The target is methionine sulfoxide reductase B from Candidatus Bathyarchaeota.

Target sequence: MKEKKSEYKKLTKEEEEVIINKGTEPPFTGKYYLFWDKGTYICKRCKTPLYKSSSKFDSGTGWPSFSDEIPGRVNRSMDADGLRTEITCNNCGAHLGHVFTGEGPNKTDRHCVNSISIEFVPDSK

Starting minibinder sequence: SRARRERIVAALIAVAERAKESPRAARKFRRIMSRLFGDEQDYLPDPERLDEEDLADFRELLEAAGYPGILDEIYEAREEAKRRGIKSFYDQ

Folding the sequences together gives this model.
Amino acid sequence: MKEKKSEYKKLTKEEEEVIINKGTEPPFTGKYYLFWDKGTYICKRCKTPLYKSSSKFDSGTGWPSFSDEIPGRVNRSMDADGLRTEITCNNCGAHLGHVFTGEGPNKTDRHCVNSISIEFVPDSK
Amino acid sequence: SRARRERIVAALIAVAERAKESPRAARKFRRIMSRLFGDEQDYLPDPERLDEEDLADFRELLEAAGYPGILDEIYEAREEAKRRGIKSFYDQ
Repeated sequence: MKEKKSEYKKLTKEEEEVIINKGTEPPFTGKYYLFWDKGTYICKRCKTPLYKSSSKFDSGTGWPSFSDEIPGRVNRSMDADGLRTEITCNNCGAHLGHVFTGEGPNKTDRHCVNSISIEFVPDSK
Repeated sequence: SRARRERIVAALIAVAERAKESPRAARKFRRIMSRLFGDEQDYLPDPERLDEEDLADFRELLEAAGYPGILDEIYEAREEAKRRGIKSFYDQ
């Protein structure tokens, strides 16, 4: 039977492995790692705005990194490994990656986000 | 060390940039990065996860990007991390 699509975009297998199954995309391969256009990053699954380009920074890790989320849009919970803090979309629960306290610029947080979990929407048309 | 990490990162960025121009190189690089770092963000890269074909492909990609010695640097970085008890290449 076909999956219900009423709420969310159908995901590719690769997207499911990251967004649903909480896998991690390989570093340095993601579309947004070396991407610096101005705009908004929305949840790939449900389109909820999550991060602004103004908070994006080069962490040197191979994944896109953000110093802050759009208020109230990102949840934190203990990762299954018991060590890291998982970040998820507050609206749909999509896995985004992990956050590391104080590792961003000027002691901000480092939200380490999978490019697969987000989509860029430019500020201007 | 920080200097070694910076050299490794610069090389990986250079390979990634060149791979944008070649779908075959991009697929090889993605496979190699997936195996080298495994499925967990911020864990140490492990060259022992690469088979002989992956190692040959990785050396070729690194040489083409101008960084022929980087695989040895990755081995050195992993051994240093073990001695110091560091859990993540990126979170030192």

All structures and effects on binding described here are computational predictions, not measurements.

Trial 1 applies K20M and M33F to the starting binder, the first reference, and yields a looser predicted binder. Binder Lys20, in helix 1, has no steady target contact, while Met33, in helix 2, rests against target Thr29. The variant cannot be placed on the target with confidence. A rigid ring may fit beside Thr29 less well than flexible methionine, but the two swaps are not tested apart.

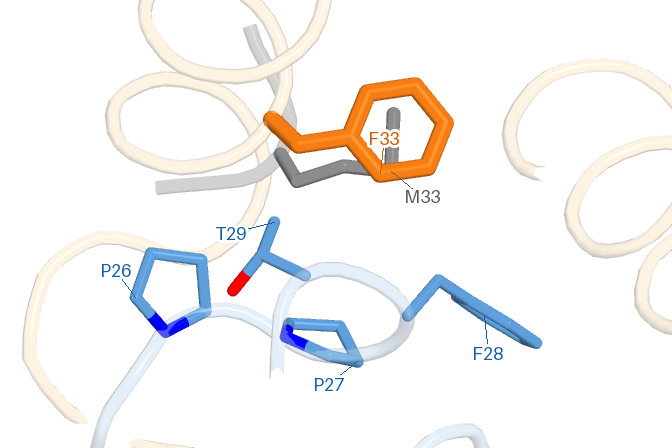
M33F near target Pro26, Pro27, Phe28 and Thr29, with the old side chain gray, the new one orange and target residues blue. Only one of the repeated predictions is pictured each time, with dashes for its possible hydrogen bonds; some don't hold up in repeat predictions, and the text doesn't count them.

In trial 2, R30N, Q41G and Y43D amount to a predicted loss for binding. Binder Arg30 forms a salt bridge with target Glu14 and lies against Pro26 and Thr29. In the binder's loop, Gln41 and Tyr43 hydrogen-bond to target His98 and Asp81, respectively. Shortening all three side chains plausibly removes too much contact, and no reliable pose emerges.

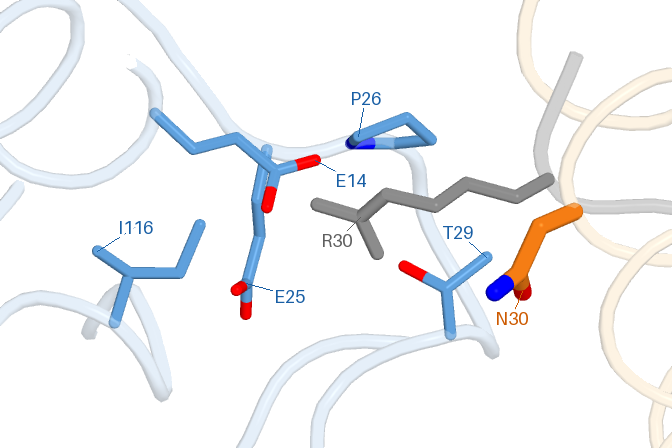
R30N near target Glu14, Pro26 and Thr29.

For trial 3, E17F, R30M and E40Y are computed to be affinity-reducing. Binder Glu17 and Glu40 only graze target Leu34 and Arg84, respectively, and both become bulky aromatics. Methionine at position 30 keeps much of arginine's length but cannot pair with target Glu14. The variant's placement is uncertain, so the cause stays unresolved.

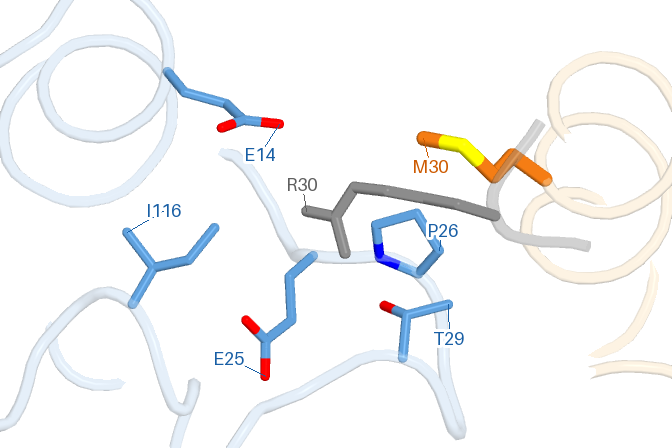
R30M with target Glu14, Pro26 and Thr29.

Trial 4 makes the swaps R30Y and S34K, and the modelled verdict is stabilizing for binding. Binder Tyr30 gives up the salt bridge to target Glu14 but still covers Pro26 and Thr29, and binder Lys34 meets target Pro26 as serine did. An aromatic face and lysine's long aliphatic stem may both suit the nonpolar proline ring, although neither can be credited alone. The salt bridge appears dispensable, and this variant becomes the reference.

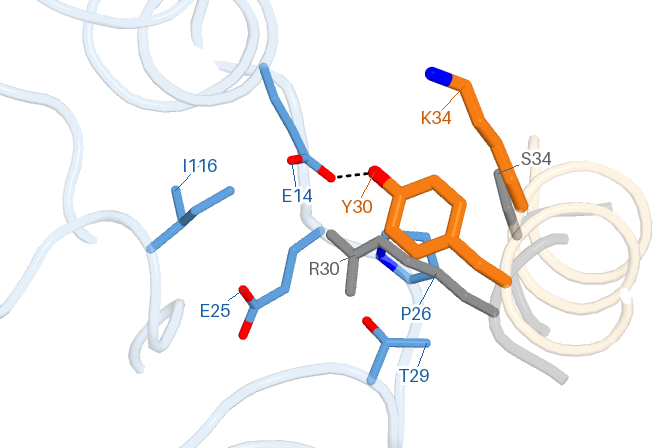
R30Y and S34K beside target Glu14, Pro26 and Thr29.

Trial 5, with I13V, Y30H and F37K, yields a far looser predicted binder. In the reference, binder Ile13 contacts target Phe28 and Leu34, Tyr30 contacts target Pro26 and Thr29, and Phe37 contacts target Pro27. Each swap offers this largely nonpolar loop a smaller or more polar partner, which probably explains why no dependable pose is found.

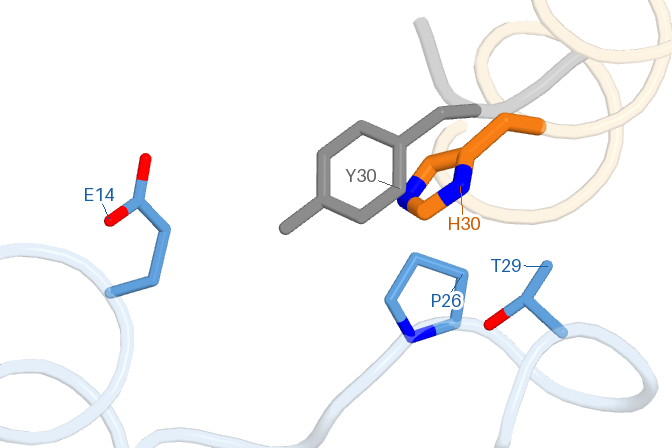
Y30H near target Glu14, Pro26 and Thr29.

In trial 6, Y30L and Y43E represent a large computed loss for binding. Leucine removes the binder's aromatic ring from target Pro26 and Thr29, while glutamate replaces a tyrosine that merely brushes target Arg84. The old contacts make position 30 the likelier cause, but the new complex is too uncertain to confirm this.

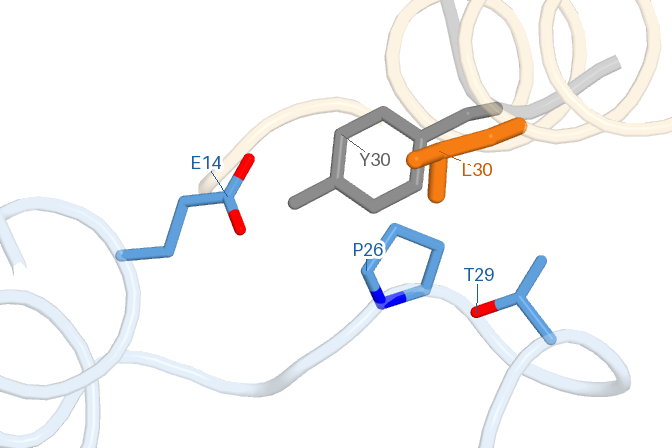
Y30L with target Glu14, Pro26 and Thr29.

For trial 7, F37M and Q41R are predicted to reduce affinity. Binder Met37 keeps the contact with target Pro27. Binder Arg41 gains a salt bridge to target Asp81 but lies against the like-charged Arg84. The pose shifts, and binder Glu40 now engages target Trp63, Arg84 and His98. Charge repulsion or the loss of the ring over Pro27 may outweigh these added contacts.

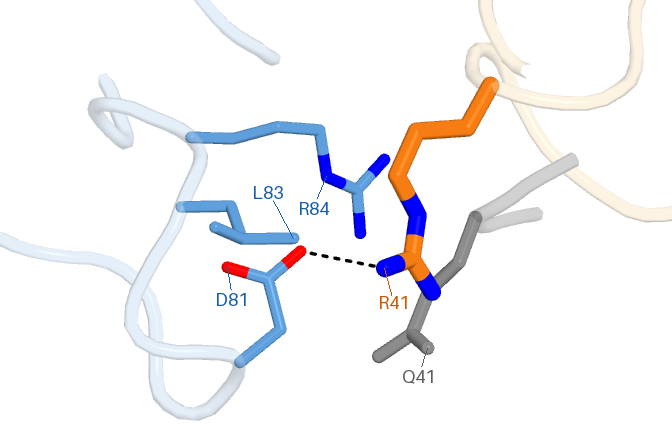
Q41R near target Asp81, Leu83 and Arg84, with the old binder laid onto the new pose.

Trial 8 introduces M33V, Y43W and Y90F, and the prediction is destabilizing for binding. Beforehand, binder Met33 touches target Thr29, Tyr43 skims target Arg84, and Tyr90 sits against target Thr61 and Trp63. Afterwards there is no well-defined binding mode. Short, branched valine may reach less far and suit helix 2 poorly, though the other swaps could also contribute.

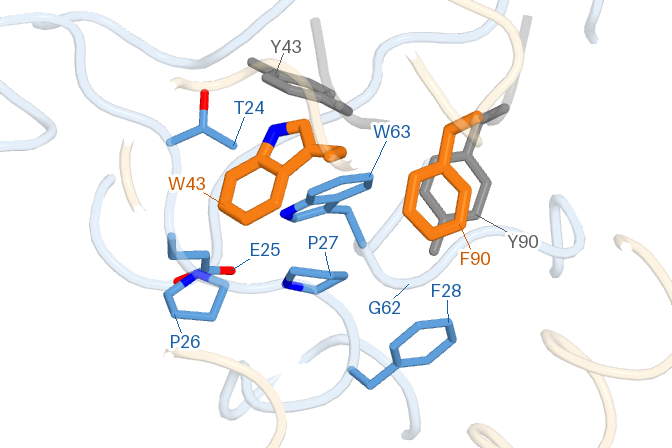
Y90F and Y43W with target Thr24, Pro27, Phe28 and Trp63.

Trial 9 applies L12F and I13T to helix 1 and yields a tighter predicted binder. Binder Phe12 meets target Phe28 as leucine did, now pairing two aromatic side chains. Binder Thr13 leaves that ring, stays against target Leu34 and hydrogen-bonds to target Tyr33. Elsewhere, binder Lys20 and Tyr90 gain hydrogen bonds to the target backbone at Leu34 and Thr61, respectively. Either the ring pairing or the polar contacts could be responsible, and both swaps are carried forward.

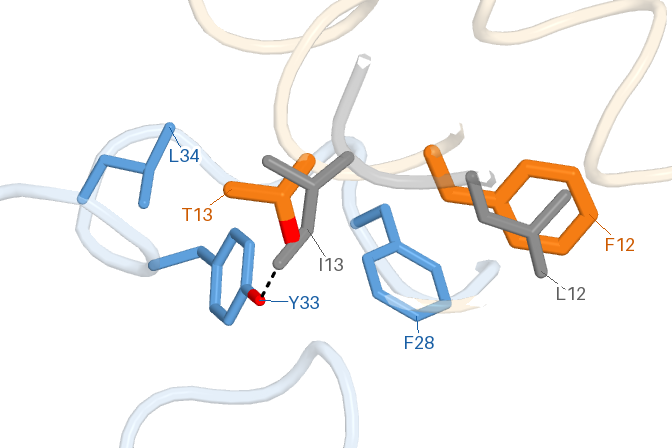
L12F and I13T beside target Phe28, Tyr33 and Leu34.

In trial 10, F12E and K34Q are a large loss for predicted binding. Glutamate puts a charge where binder Phe12 lay against target Phe28, and glutamine shortens the side chain next to target Pro26. The binder no longer settles into a credible pose. The cost of burying a carboxylate against a nonpolar ring is the most plausible reason, though K34Q may add to it.

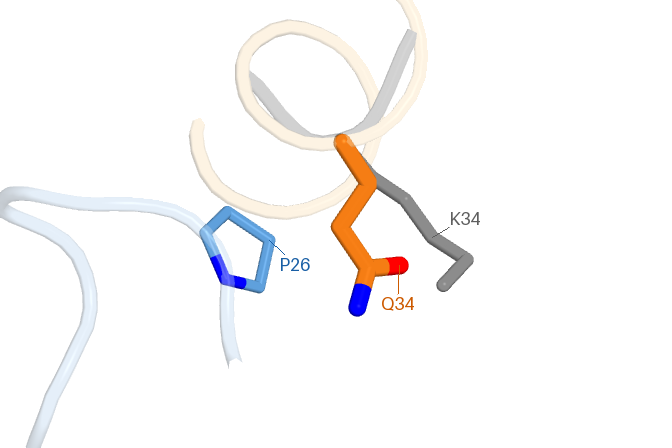
K34Q near target Pro26, with the variant laid onto the earlier design's pose.

For trial 11, K20M and F37Y are modelled as affinity-reducing. Binder Met20 touches target Leu34 but cannot donate lysine's hydrogen bond to its backbone. Binder Tyr37 stays on target Pro27, while binder Tyr43 and Tyr90 lose contact with target Trp63. The missing bond, the added hydroxyl or the looser loop packing could each matter.

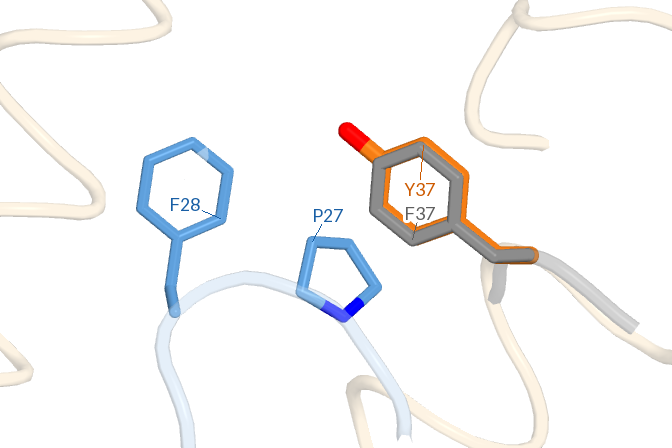
F37Y beside target Pro27 and Phe28.

Trial 12 combines Q41P, Y75L and Y90F, and the computed verdict is stabilizing for binding. Binder Phe90 forfeits the hydrogen bond to the backbone of target Thr61, but keeps its packing against Thr61 and Trp63 and also reaches Phe28. Binder Pro41 drops glutamine's contact with target Arg84, and position 75, in helix 4, has no steady target contact before or after.

Elsewhere, binder Tyr43 loses a hydrogen bond to target Arg84, binder Asp91 gains a backbone hydrogen bond with target Arg110, and binder Gln92 settles against target Thr24 and Trp63. A better seated C-terminal tail may account for the gain, although no swap is isolated. All three enter the reference.

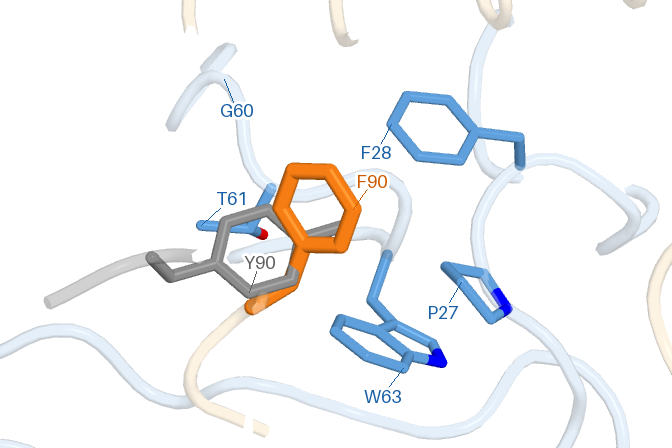
Y90F among target Phe28, Thr61 and Trp63.

Trial 13, with T13I and D91L, yields a binder predicted to be about equivalent to the reference, which is retained. Binder Ile13 trades the hydrogen bond to target Tyr33 and the contact with Leu34 for packing against Phe28. Binder Leu91 keeps aspartate's contact with target Phe100 and the backbone bond with Arg110, and binder Met33 gains target Pro26. Both swapped positions seem tolerant of these residues, unless opposing effects cancel.

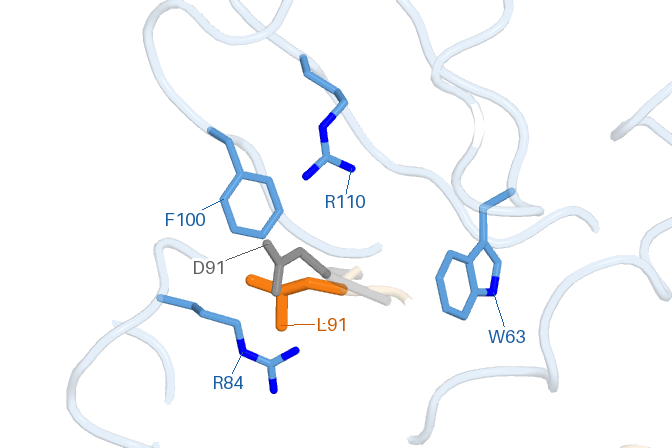
D91L near target Trp63, Arg84, Phe100 and Arg110.

In trial 14, V9I alone is an expected loss for binding. Both side chains at binder position 9 lie against target Phe28, so the contacts do not explain the result. There may simply be too little room for another carbon.

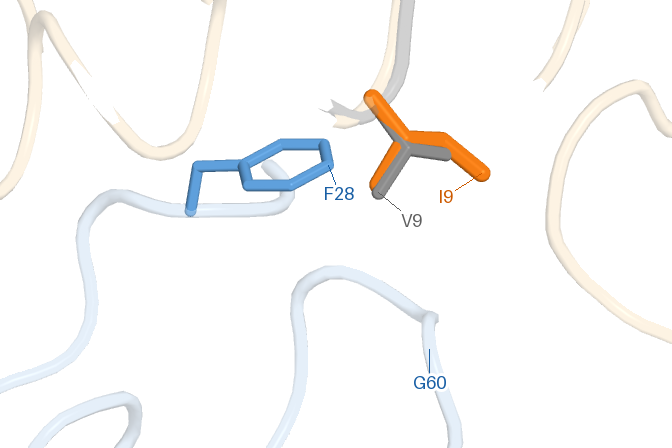
V9I beside target Phe28 and Gly60.

For trial 15, T13P and F90L are computed to lower affinity. Binder Pro13 touches target Phe28 in place of Tyr33 and Leu34, while binder Leu90 keeps phenylalanine's partners and adds target Pro27. Binder Lys20 loses its bond to the target backbone, and binder Met33 loses contact with target Phe28. Proline may distort helix 1, but a cost from removing the ring at position 90 cannot be excluded.

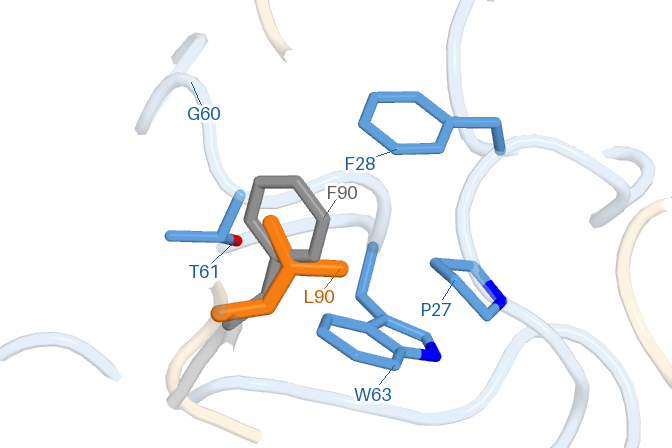
F90L among target Pro27, Phe28, Thr61 and Trp63.

Trial 16 makes the single swap Y43Q, which is predicted to stabilize binding. Neither tyrosine nor glutamine at this binder loop position holds a steady target contact, so the interface offers no direct explanation. A smaller polar side chain may be easier to accommodate in the loop. The variant becomes the reference.

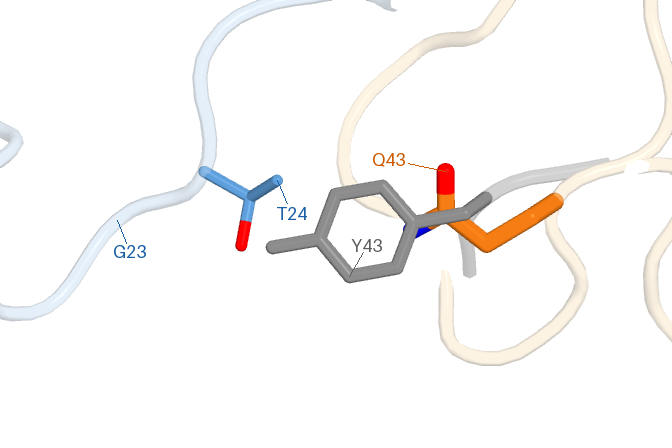
Y43Q with target Gly23 and Thr24.

Trial 17 applies F12S and K20R and yields a looser predicted binder. Binder Arg20 preserves the hydrogen bond to the backbone of target Leu34 and adds packing there. Binder Ser12 still touches target Phe28, but with a much smaller side chain, and binder Met33 loses its contact with that ring. Poorer coverage of Phe28 seems the likelier cause.

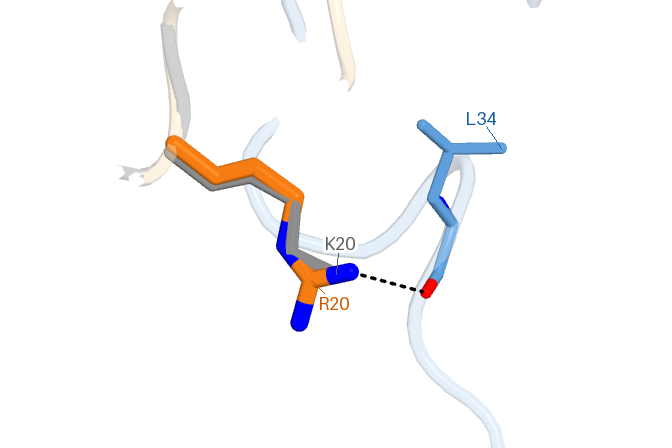
K20R beside target Leu34.

The best design is the trial 16 variant, which carries L12F, I13T, R30Y, S34K, Q41P, Y43Q, Y75L and Y90F. It is predicted to bind far better than the start, with a confidently modelled interface.

Final sequence: SRARRERIVAAFTAVAERAKESPRAARKFYRIMKRLFGDEPDQLPDPERLDEEDLADFRELLEAAGYPGILDEILEAREEAKRRGIKSFFDQ

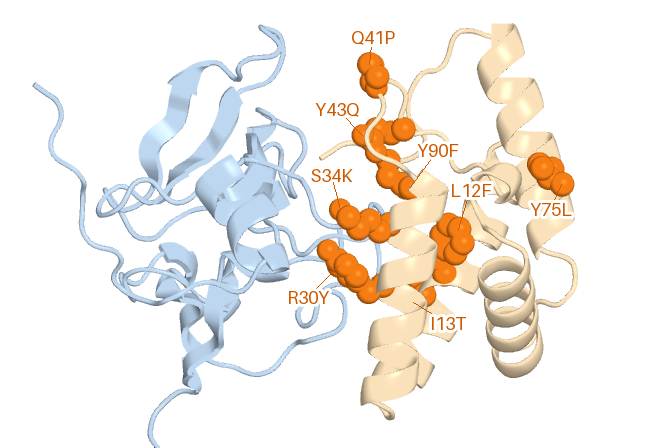
The final complex, with the target pale blue, the binder pale orange and side chains that differ from the start as orange spheres.

The predictions favor a binder that covers the target loop from Pro26 to Thr29 with nonpolar and aromatic side chains. Target Phe28 is central, surrounded by the binder's compact Val9, flexible Met33 and aromatic Phe12, Phe29 and Phe90. Binder Tyr30, Lys34 and Phe37 cover the two target prolines. Polar contacts flank this core, with binder Thr13 bonding to target Tyr33 and binder Lys20 to the backbone of target Leu34, although isoleucine also seems acceptable at position 13. In the binder's tail, position 91 keeps a backbone bond with target Arg110 as either aspartate or leucine, and Gln92 hydrogen-bonds to target Thr24 and Asn114.

The predictions disfavor enlarging binder Val9 to isoleucine. On the weaker evidence of combined swaps, they also disfavor a small or charged residue at binder position 12, proline at 13, methionine at 20, arginine at 41 beside target Arg84, and the replacements tried for binder Tyr30, Met33 and Phe37.